Student: The target is a bacterial DUF2271 domain-containing protein.

Target sequence: MGKVEISFPFARQAGVASNQFAVWIEDKEGTLVKTLFVTDFTAQGGYHSRKEALAAWVQRSNPAGAPAGDIDEVSGATPPSGNLTYTWDCADQNGNPVSGGEYRFFVEGTLFWESNVLYSGTIAVGETQESPVTATAEYSSEDEKNKDMIGPVEAVYLP

Starting minibinder sequence: DRELKRAKKKVIRILKAKGATEEEAKMIETMDVYTVKDIVENNDKLTKKERDSLLADLNSIRQ

Backbone model:
């Protein structure tokens, strides 16, 4: 089983900016397979203070109901601006290899107070050749503030 | 909750010196301490001295 690399430029936003993001994998039914990274503010319960912080990730992962060690292992401080790469080893949260087939990758960012971006795409696991994918972005708001925080998001399966 | 308001006024003053708008200042006034800490930790225009000072004030506030 190969691996998936998810890469994107990240630019910290100044002012009243969240700078929160999460990277995760779901199966084609929309069930969480694995969180690859989530910034500490949200991972440690920031969604109680800011209801819209990484709302899709919070809804999909139910961090309040997750084993504490699972979230701690994948959470970290917001990184500096730069090109980021997150690697999925094609295993689920328990370390078991997933079945070959199609999976969904996600990068979510909270751009401004109530404004989120959700990048997503479909990646095929188990192929014999590299399989690059460019994610599509969905915005929760028409607010243009901080839209350059994340993206474009690219994923590639590496056999 | 006077300590939080005082800390927020200091945050607002420093961020306005870094270019923050009146709209951003009003948003900070509505935030709880955890959200304000996140703003301060991630704002790249603050000097280390400014960030450390603001976080010291914010970390002293009880929940």
């Amino acid at each position: 089983m190969g691996k998936v690399e998810i890469s994107f430029p990240f630019a910290r936003q100044a002012g009243v900016a969240s700078n929160q993001f999460a990277v995760w994998i779901e199966d084609k039914e929309g069930t969480l397979v694995k969180t690859l990274f989530v910034t500490d503010f949200t991972a440690q319960g920031g969604y109680h203070s800011r209801k819209e912080a990484l709302a899709a990730w919070v809804q999909r992962s139910n961090p309040a109901g997750a084993p504490a060690g699972d979230i701690d292992e994948v959470s970290g401080a917001t990184p500096p601006s730069g090109n980021l790469t997150y690697t999925w080893d094609c295993a689920d949260q328990n370390g078991n290899p997933v079945s070959g087939g199609e999976y969904r990758f996600f990068v979510e960012g909270t751009l401004f107070w109530e404004s989120n971006v959700l990048y997503s795409g479909t990646i095929a696991v188990g192929e014999t050749q590299e399989s690059p994918v460019t994610a599509t972005a969905e915005y929760s708001s028409e607010d243009e503030k901080n839209k350059d925080m994340i993206g474009p998001v690219e994923a590639v399966y590496l056999p | 909750d006077r300590e939080l308001k005082r800390a927020k006024k200091k945050v607002i003053r420093i961020l306005k010196a870094k270019g923050a708008t009146e709209e951003e200042a009003k948003m900070i006034e509505t935030m709880d301490v955890y959200t304000v800490k996140d703003i301060v930790e991630n704002n790249d225009k603050l000097t280390k001295k400014e960030r450390d000072s603001l976080l010291a004030d914010l970390n002293s506030i009880r929940q």

Tutor: All structures and effects discussed here are predictions from a structural model, plausible but untested by experiment.

Student: What happens with D1S and N43V in the binder?

Tutor: The pair is predicted to impair binding. Both substitutions lie in loops, and one removes a negative charge while the other replaces a polar amide with a branched hydrophobe. Neither the starting binder nor this design docks in a reliable position, so contacts cannot explain the result.

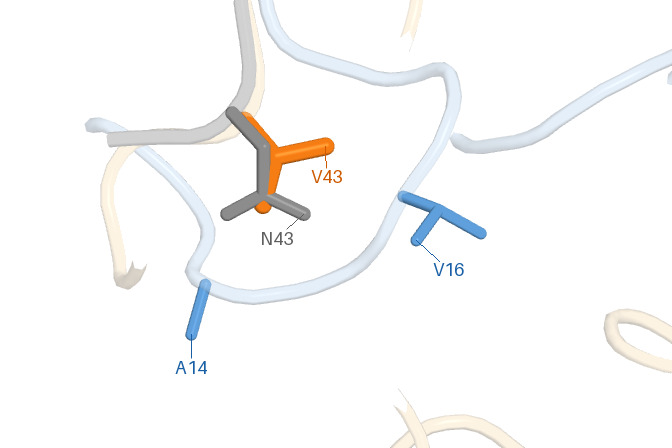
N43V near target A14 and V16, with the old binder laid onto the new pose, the old side chain gray, the new one orange and target residues blue. Dashes in these pictures mark polar contacts in a single prediction; the text follows the consensus of the predictions, so the two can differ.

Student: Back on the starting sequence, what about E41L with N43Q?

Tutor: Predicted binding is essentially unchanged. E41L removes a charge from the third helix, and N43Q lengthens a loop amide. The binder's placement remains uncertain.

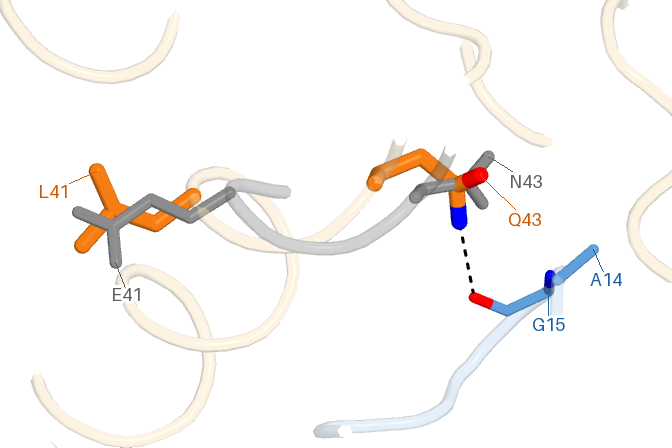
N43Q and E41L, shown with target A14 and G15.

Student: And D32N with E41R?

Tutor: These are predicted to destabilize the complex. Neutralizing a loop aspartate and reversing a charge in the third helix makes the binder more positive, but with no trustworthy pose, I cannot tie the loss to an interaction.

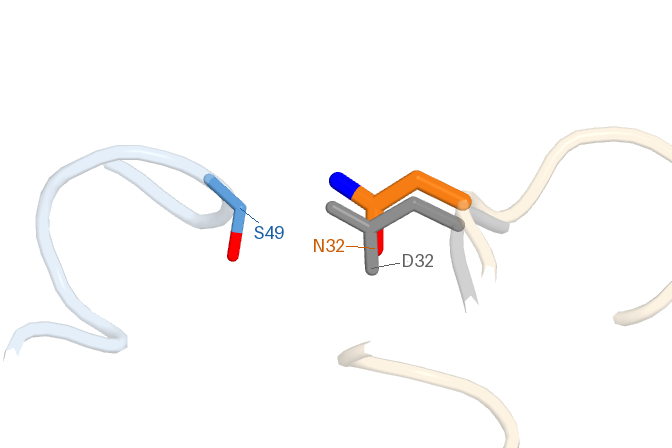
D32N beside target S49.

Student: How do M27V and D38M fare?

Tutor: They leave the predicted stability of the complex about where it was. The second helix gets a shorter hydrophobic side chain, and the third trades an acid for methionine. A clear binding position still fails to emerge.

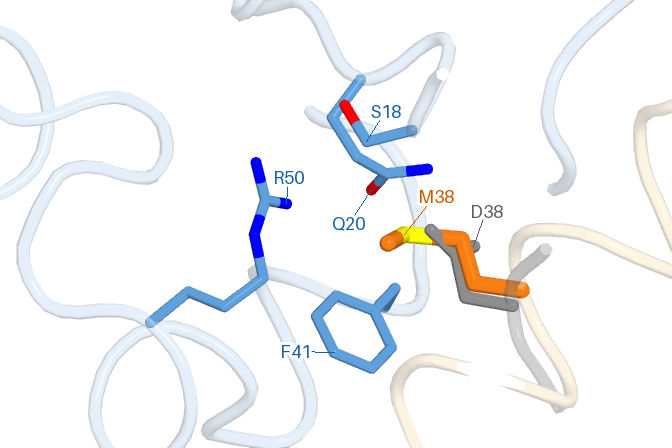
D38M with target S18, Q20, F41 and R50.

Student: What do Y34W and D38E do?

Tutor: No appreciable change in binding is predicted. Both enlarge a side chain in the third helix while keeping its character, aromatic or acidic, and the docking stays unresolved.

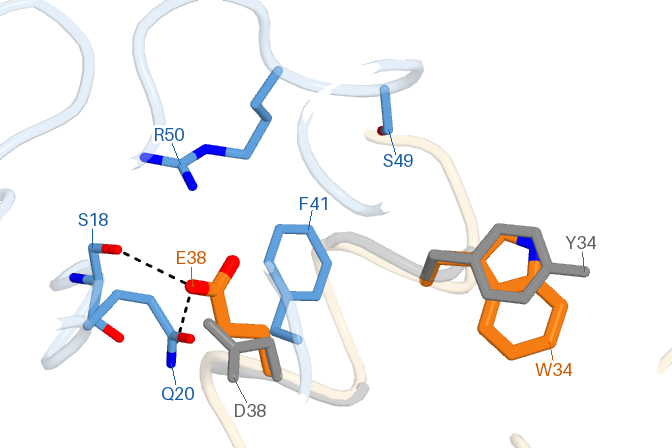
D38E and Y34W among target S18, Q20, F41, S49 and R50.

Student: What comes of E24A with D44N?

Tutor: Binding is predicted to be impaired. The design loses acidic groups from the second helix and from the loop after the third. Its pose is too uncertain to say which loss matters.

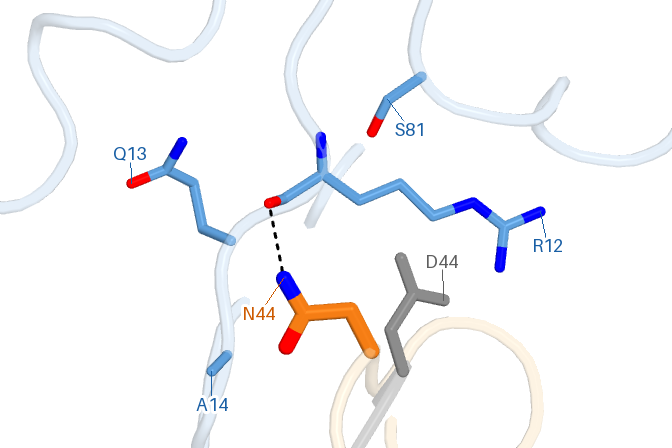
D44N near target R12, Q13, A14 and S81.

Student: How about E24Y and N42G?

Tutor: This combination is predicted to destabilize the complex. It puts an aromatic ring in the second helix and a glycine at the end of the third. Glycine can loosen a helix, but without dependable contacts that is only a guess. The starting sequence remains the best design so far.

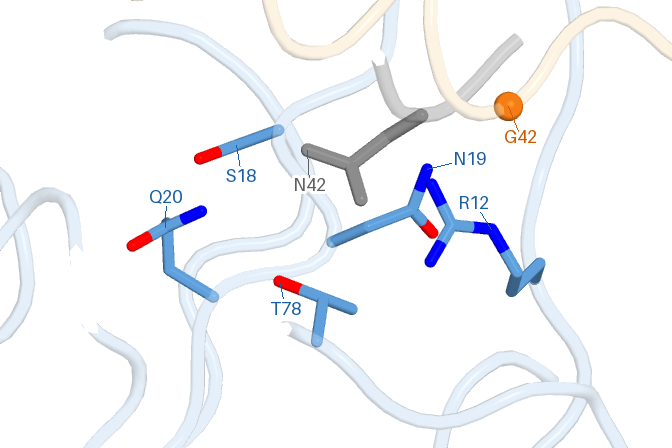
N42G with target R12, S18, N19, Q20 and T78.

Student: What is the effect of T35E and N42Q?

Tutor: They are predicted to improve binding, and this becomes the best design so far. The binder now takes up a defined position, with both residues facing the target from the third helix. E35 rests against target S49 and R50, forming a salt bridge with the arginine. Q42 lies against target S18 and hydrogen bonds to target R12 through both its backbone and its side chain.

Each new side chain is longer than the old one, so reaching these polar partners may be what settles the helix. Since they arrive together, neither can take the credit alone.

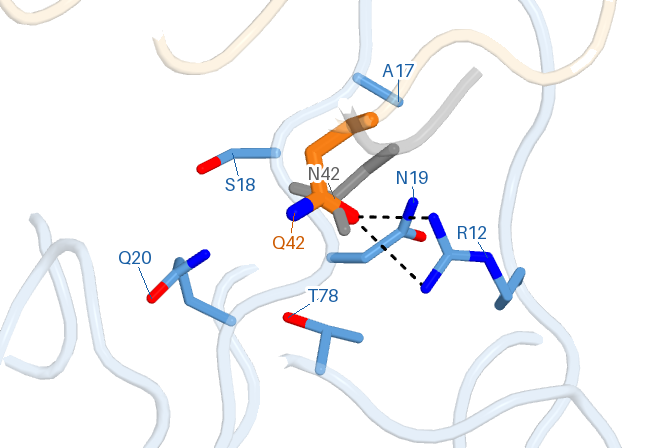
N42Q among target R12, A17, S18, N19, Q20 and T78.

Student: Keeping those, what if the binder also takes Y34F and K45E?

Tutor: The complex is predicted to be greatly stabilized, and both substitutions are carried forward. In the third helix, Y34 only grazes target F41 and S49, whereas F34 nestles against target F41, Q44 and G46. Removing the hydroxyl may let the ring sit closer to this helical patch, where glycine leaves room.

In the loop, K45 has no lasting contact and E45 just brushes target G15, though the charge reversal could still contribute. Binder Q42 also gains a hydrogen bond to target N19.

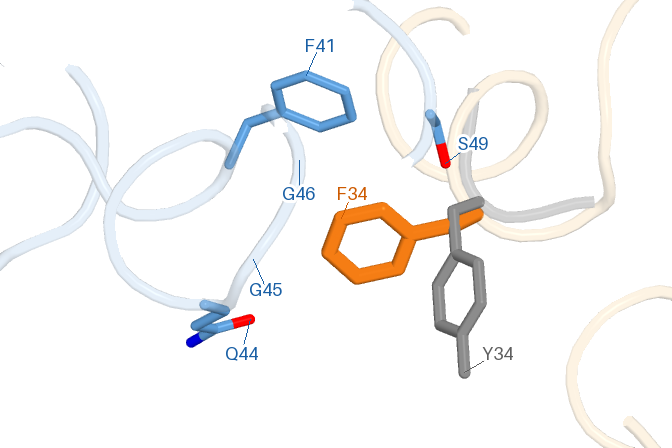
Y34F with target F41, Q44, G45, G46 and S49.

Student: On that background, what about D38L and N43Q?

Tutor: Together they are predicted to impair binding, so neither is kept. D38, in the third helix, hydrogen bonds to target S18, touches F41 and forms a salt bridge with R50. Leucine contacts target S18, F41 and W113 but makes no polar bonds. Binder E35 also reaches W113, and Q43 preserves the hydrogen bond from N43 to the backbone of target G15. The added nonpolar contact may not repay the lost polar interactions.

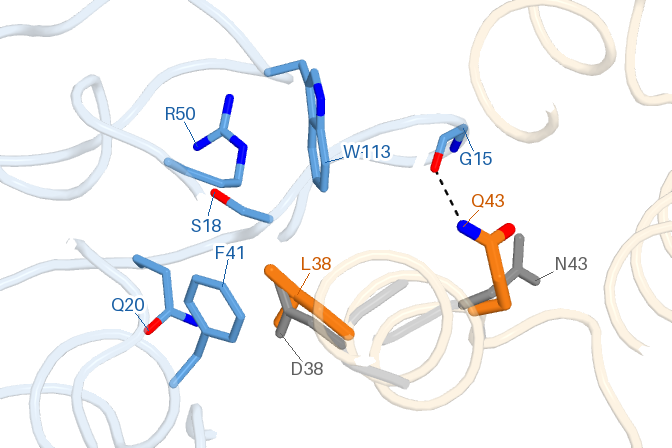
D38L and N43Q with target G15, S18, F41, R50 and W113.

Student: What happens with V33A and D38H?

Tutor: This design is predicted to stabilize the complex and takes over as the best design so far. H38 gives up the aspartate's salt bridge, but hydrogen bonds to the backbone of target S18 while lying against S18, F41 and W113. Histidine offers both a flat ring and polar nitrogens, which plausibly suits a site with aromatic and polar partners.

Position 33, in the same helix, makes no lasting target contact either way, though alanine favors helices and may help indirectly. The gain comes despite binder E24 losing its hydrogen bond to the backbone of target V16.

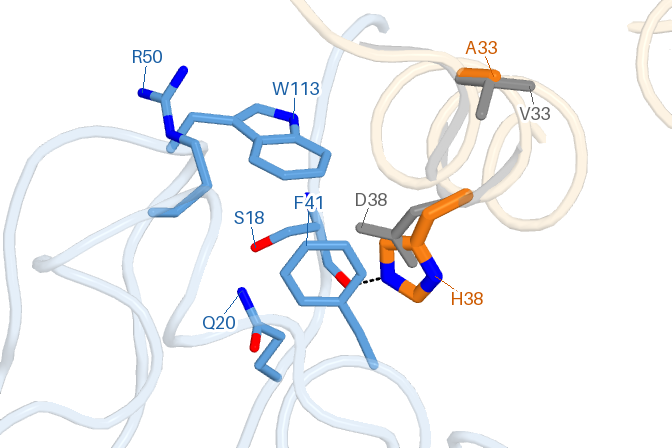
D38H and V33A with target S18, Q20, F41, R50 and W113.

Student: With those retained, how do D44Q and L46I fare?

Tutor: The prediction is that they impair binding. Both sit in the loop after the third helix. Binder D44 forms a salt bridge with target R12, whereas the neutral glutamine merely leans on that arginine. Position 46 has no persistent target contact before or after. The lost charge pair is the likelier cause, and a new hydrogen bond from binder Q42 to the backbone of target A17 apparently does not compensate.

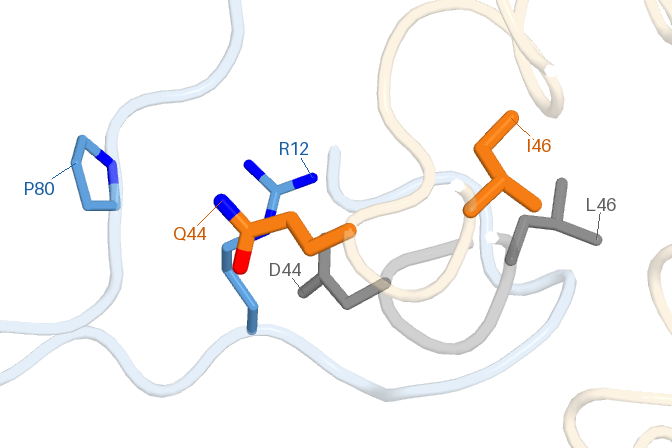
D44Q and L46I with target R12 and P80.

Student: And if D44Q is paired with E3M?

Tutor: A large destabilization of the complex is predicted. Again the salt bridge to target R12 gives way to simple contact. Position 3, in the first helix, stays clear of the target. Binder E24 and H38 gain hydrogen bonds to the target's V16 backbone and Q20, and binder M27 meets target E114, without rescuing the design. The two D44Q designs together suggest that the acid matters, although the contacts do not explain why this one suffers more.

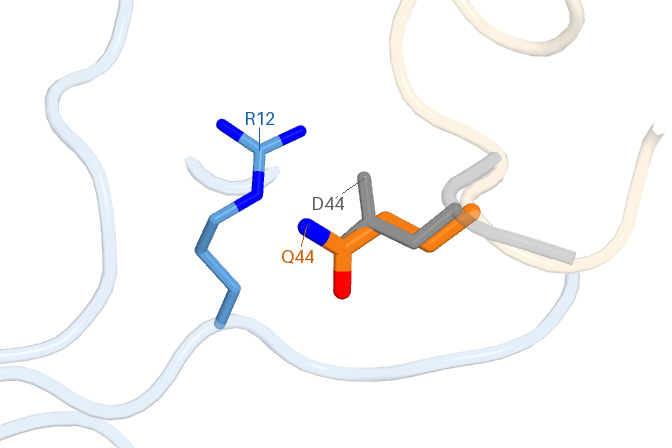
D44Q beside target R12.

Student: What do D32Y and Q42K do?

Tutor: They are predicted to impair binding severely. In the best design so far, D32 hydrogen bonds to target S49 from the loop before the third helix, and Q42 bonds to target R12 and N19. After the substitutions, the binder has no reliable placement at all. Lysine would bring a positive charge next to R12, and tyrosine may be too bulky beside S49. Either could be responsible.

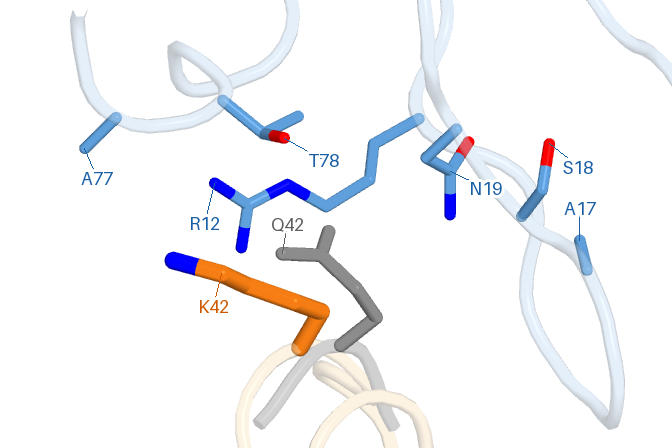
Q42K among target R12, A17, S18, N19, A77 and T78.

Student: What about H38M with N43T?

Tutor: The pair is predicted to destabilize the complex considerably. Methionine keeps histidine's contacts with target S18, F41 and W113 but loses the hydrogen bond to the S18 backbone. Threonine only skims target G15 and V16, losing asparagine's bond to the G15 backbone. Binder E45 picks up a bond to that backbone, but Q42 lets go of target N19. As with leucine at 38, filling the space seems insufficient, though N43T may share the blame.

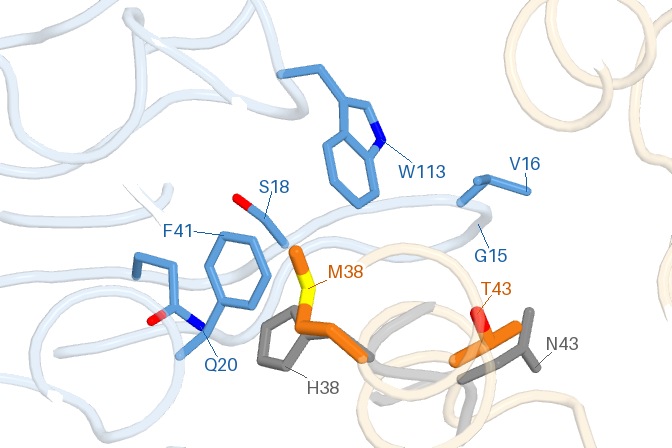
H38M and N43T with target G15, V16, S18, Q20, F41 and W113.

Student: How does the binder respond to D32H and E45R?

Tutor: Its binding is predicted to be strongly impaired. H32 hardly reaches target S49, so the aspartate's hydrogen bond is gone, while R45 settles against target A14 where E45 brushed G15. Binder F34 loses target Q44 and G46, and E35 loses S49. Meanwhile, binder E24 and M27 meet target F112, and H38 bonds to target Q20. This pattern suggests that the binder shifts, pulling the start of its third helix off the target.

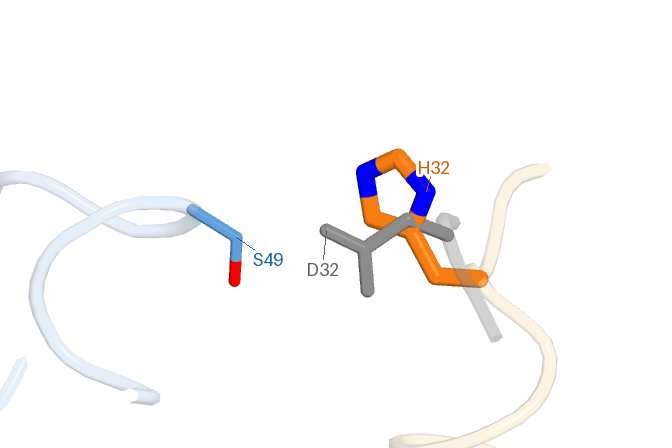
D32H beside target S49.

Student: What is the result of E35I and H38D?

Tutor: Here the complex is predicted to be much less stable. Isoleucine touches target S49, R50 and W113 but cannot replace glutamate's salt bridge to R50. The restored D38 contacts only target F41, without recovering its earlier polar bonds. Binder F34, I39 and Q42 also lose their links to target Q44, W113 and N19, respectively, although M27 gains F112. The grip of the whole third helix appears to loosen.

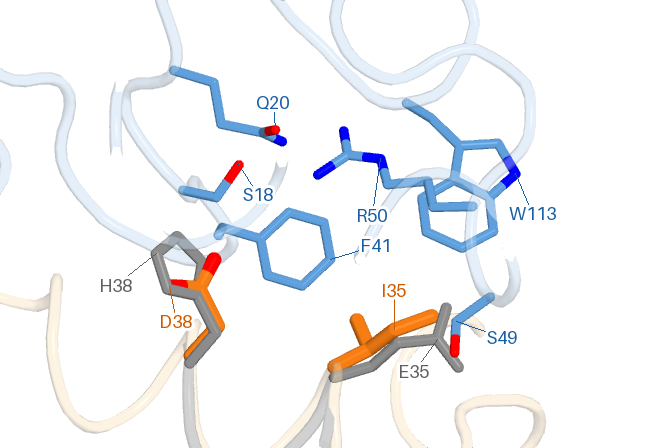
E35I and H38D with target S18, Q20, F41, S49, R50 and W113.

Student: And D32T with E35L?

Tutor: These are predicted to impair binding sharply. T32 loses steady contact with the target, including the hydrogen bond to S49. L35 stays against target F41 and R50, but without a salt bridge. Binder F34 slips off target Q44 and G46, and H38 leaves W113, despite new contacts with target V16, F112 and Q20. Both designs with a hydrophobe at 35 fare poorly, which suggests that R50 needs an acidic partner, though each carries another substitution.

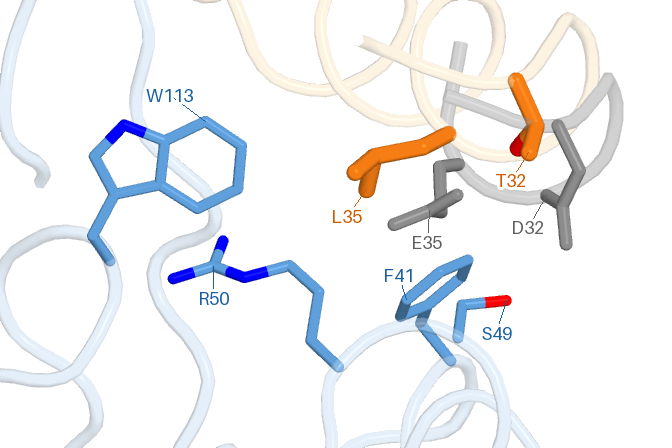
E35L and D32T with target F41, S49, R50 and W113.

Student: Which design is best overall?

Tutor: The one combining V33A, Y34F, T35E, D38H, N42Q and K45E. It is predicted to bind far better than the starting sequence, with a confidently modelled interface.

Final sequence: DRELKRAKKKVIRILKAKGATEEEAKMIETMDAFEVKHIVEQNDELTKKERDSLLADLNSIRQ

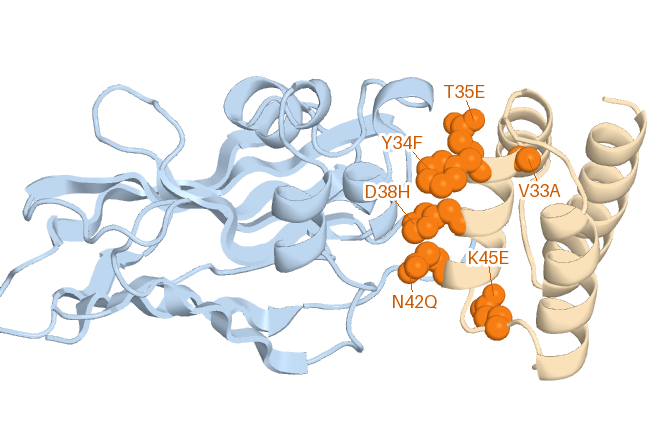
The whole final complex, with the target pale blue, the binder pale orange and side chains that differ from the start as orange spheres.

Student: What does this target want from a binder?

Tutor: The predictions favor an interface carried by the third helix and its flanking loops. Acids at binder positions 35 and 44 pair with target R50 and R12. Phenylalanine at 34 fits against target F41, Q44 and G46, and histidine at 38 combines contact with F41 and W113 with a hydrogen bond to the S18 backbone.

They also favor hydrogen bonding side chains: aspartate at 32 for target S49, glutamine at 42 for R12 and N19, and asparagine at 43 for the G15 backbone. Binder M27, I28, M31 and I39 provide nonpolar cover for target V16 and W113, with E24 also against V16.

Because the substitutions come in pairs, individual effects remain inferences. Still, the predictions argue against neutralizing 35 or 44, placing purely hydrophobic side chains at 38, replacing D32, or introducing positive charges at 42 or 45.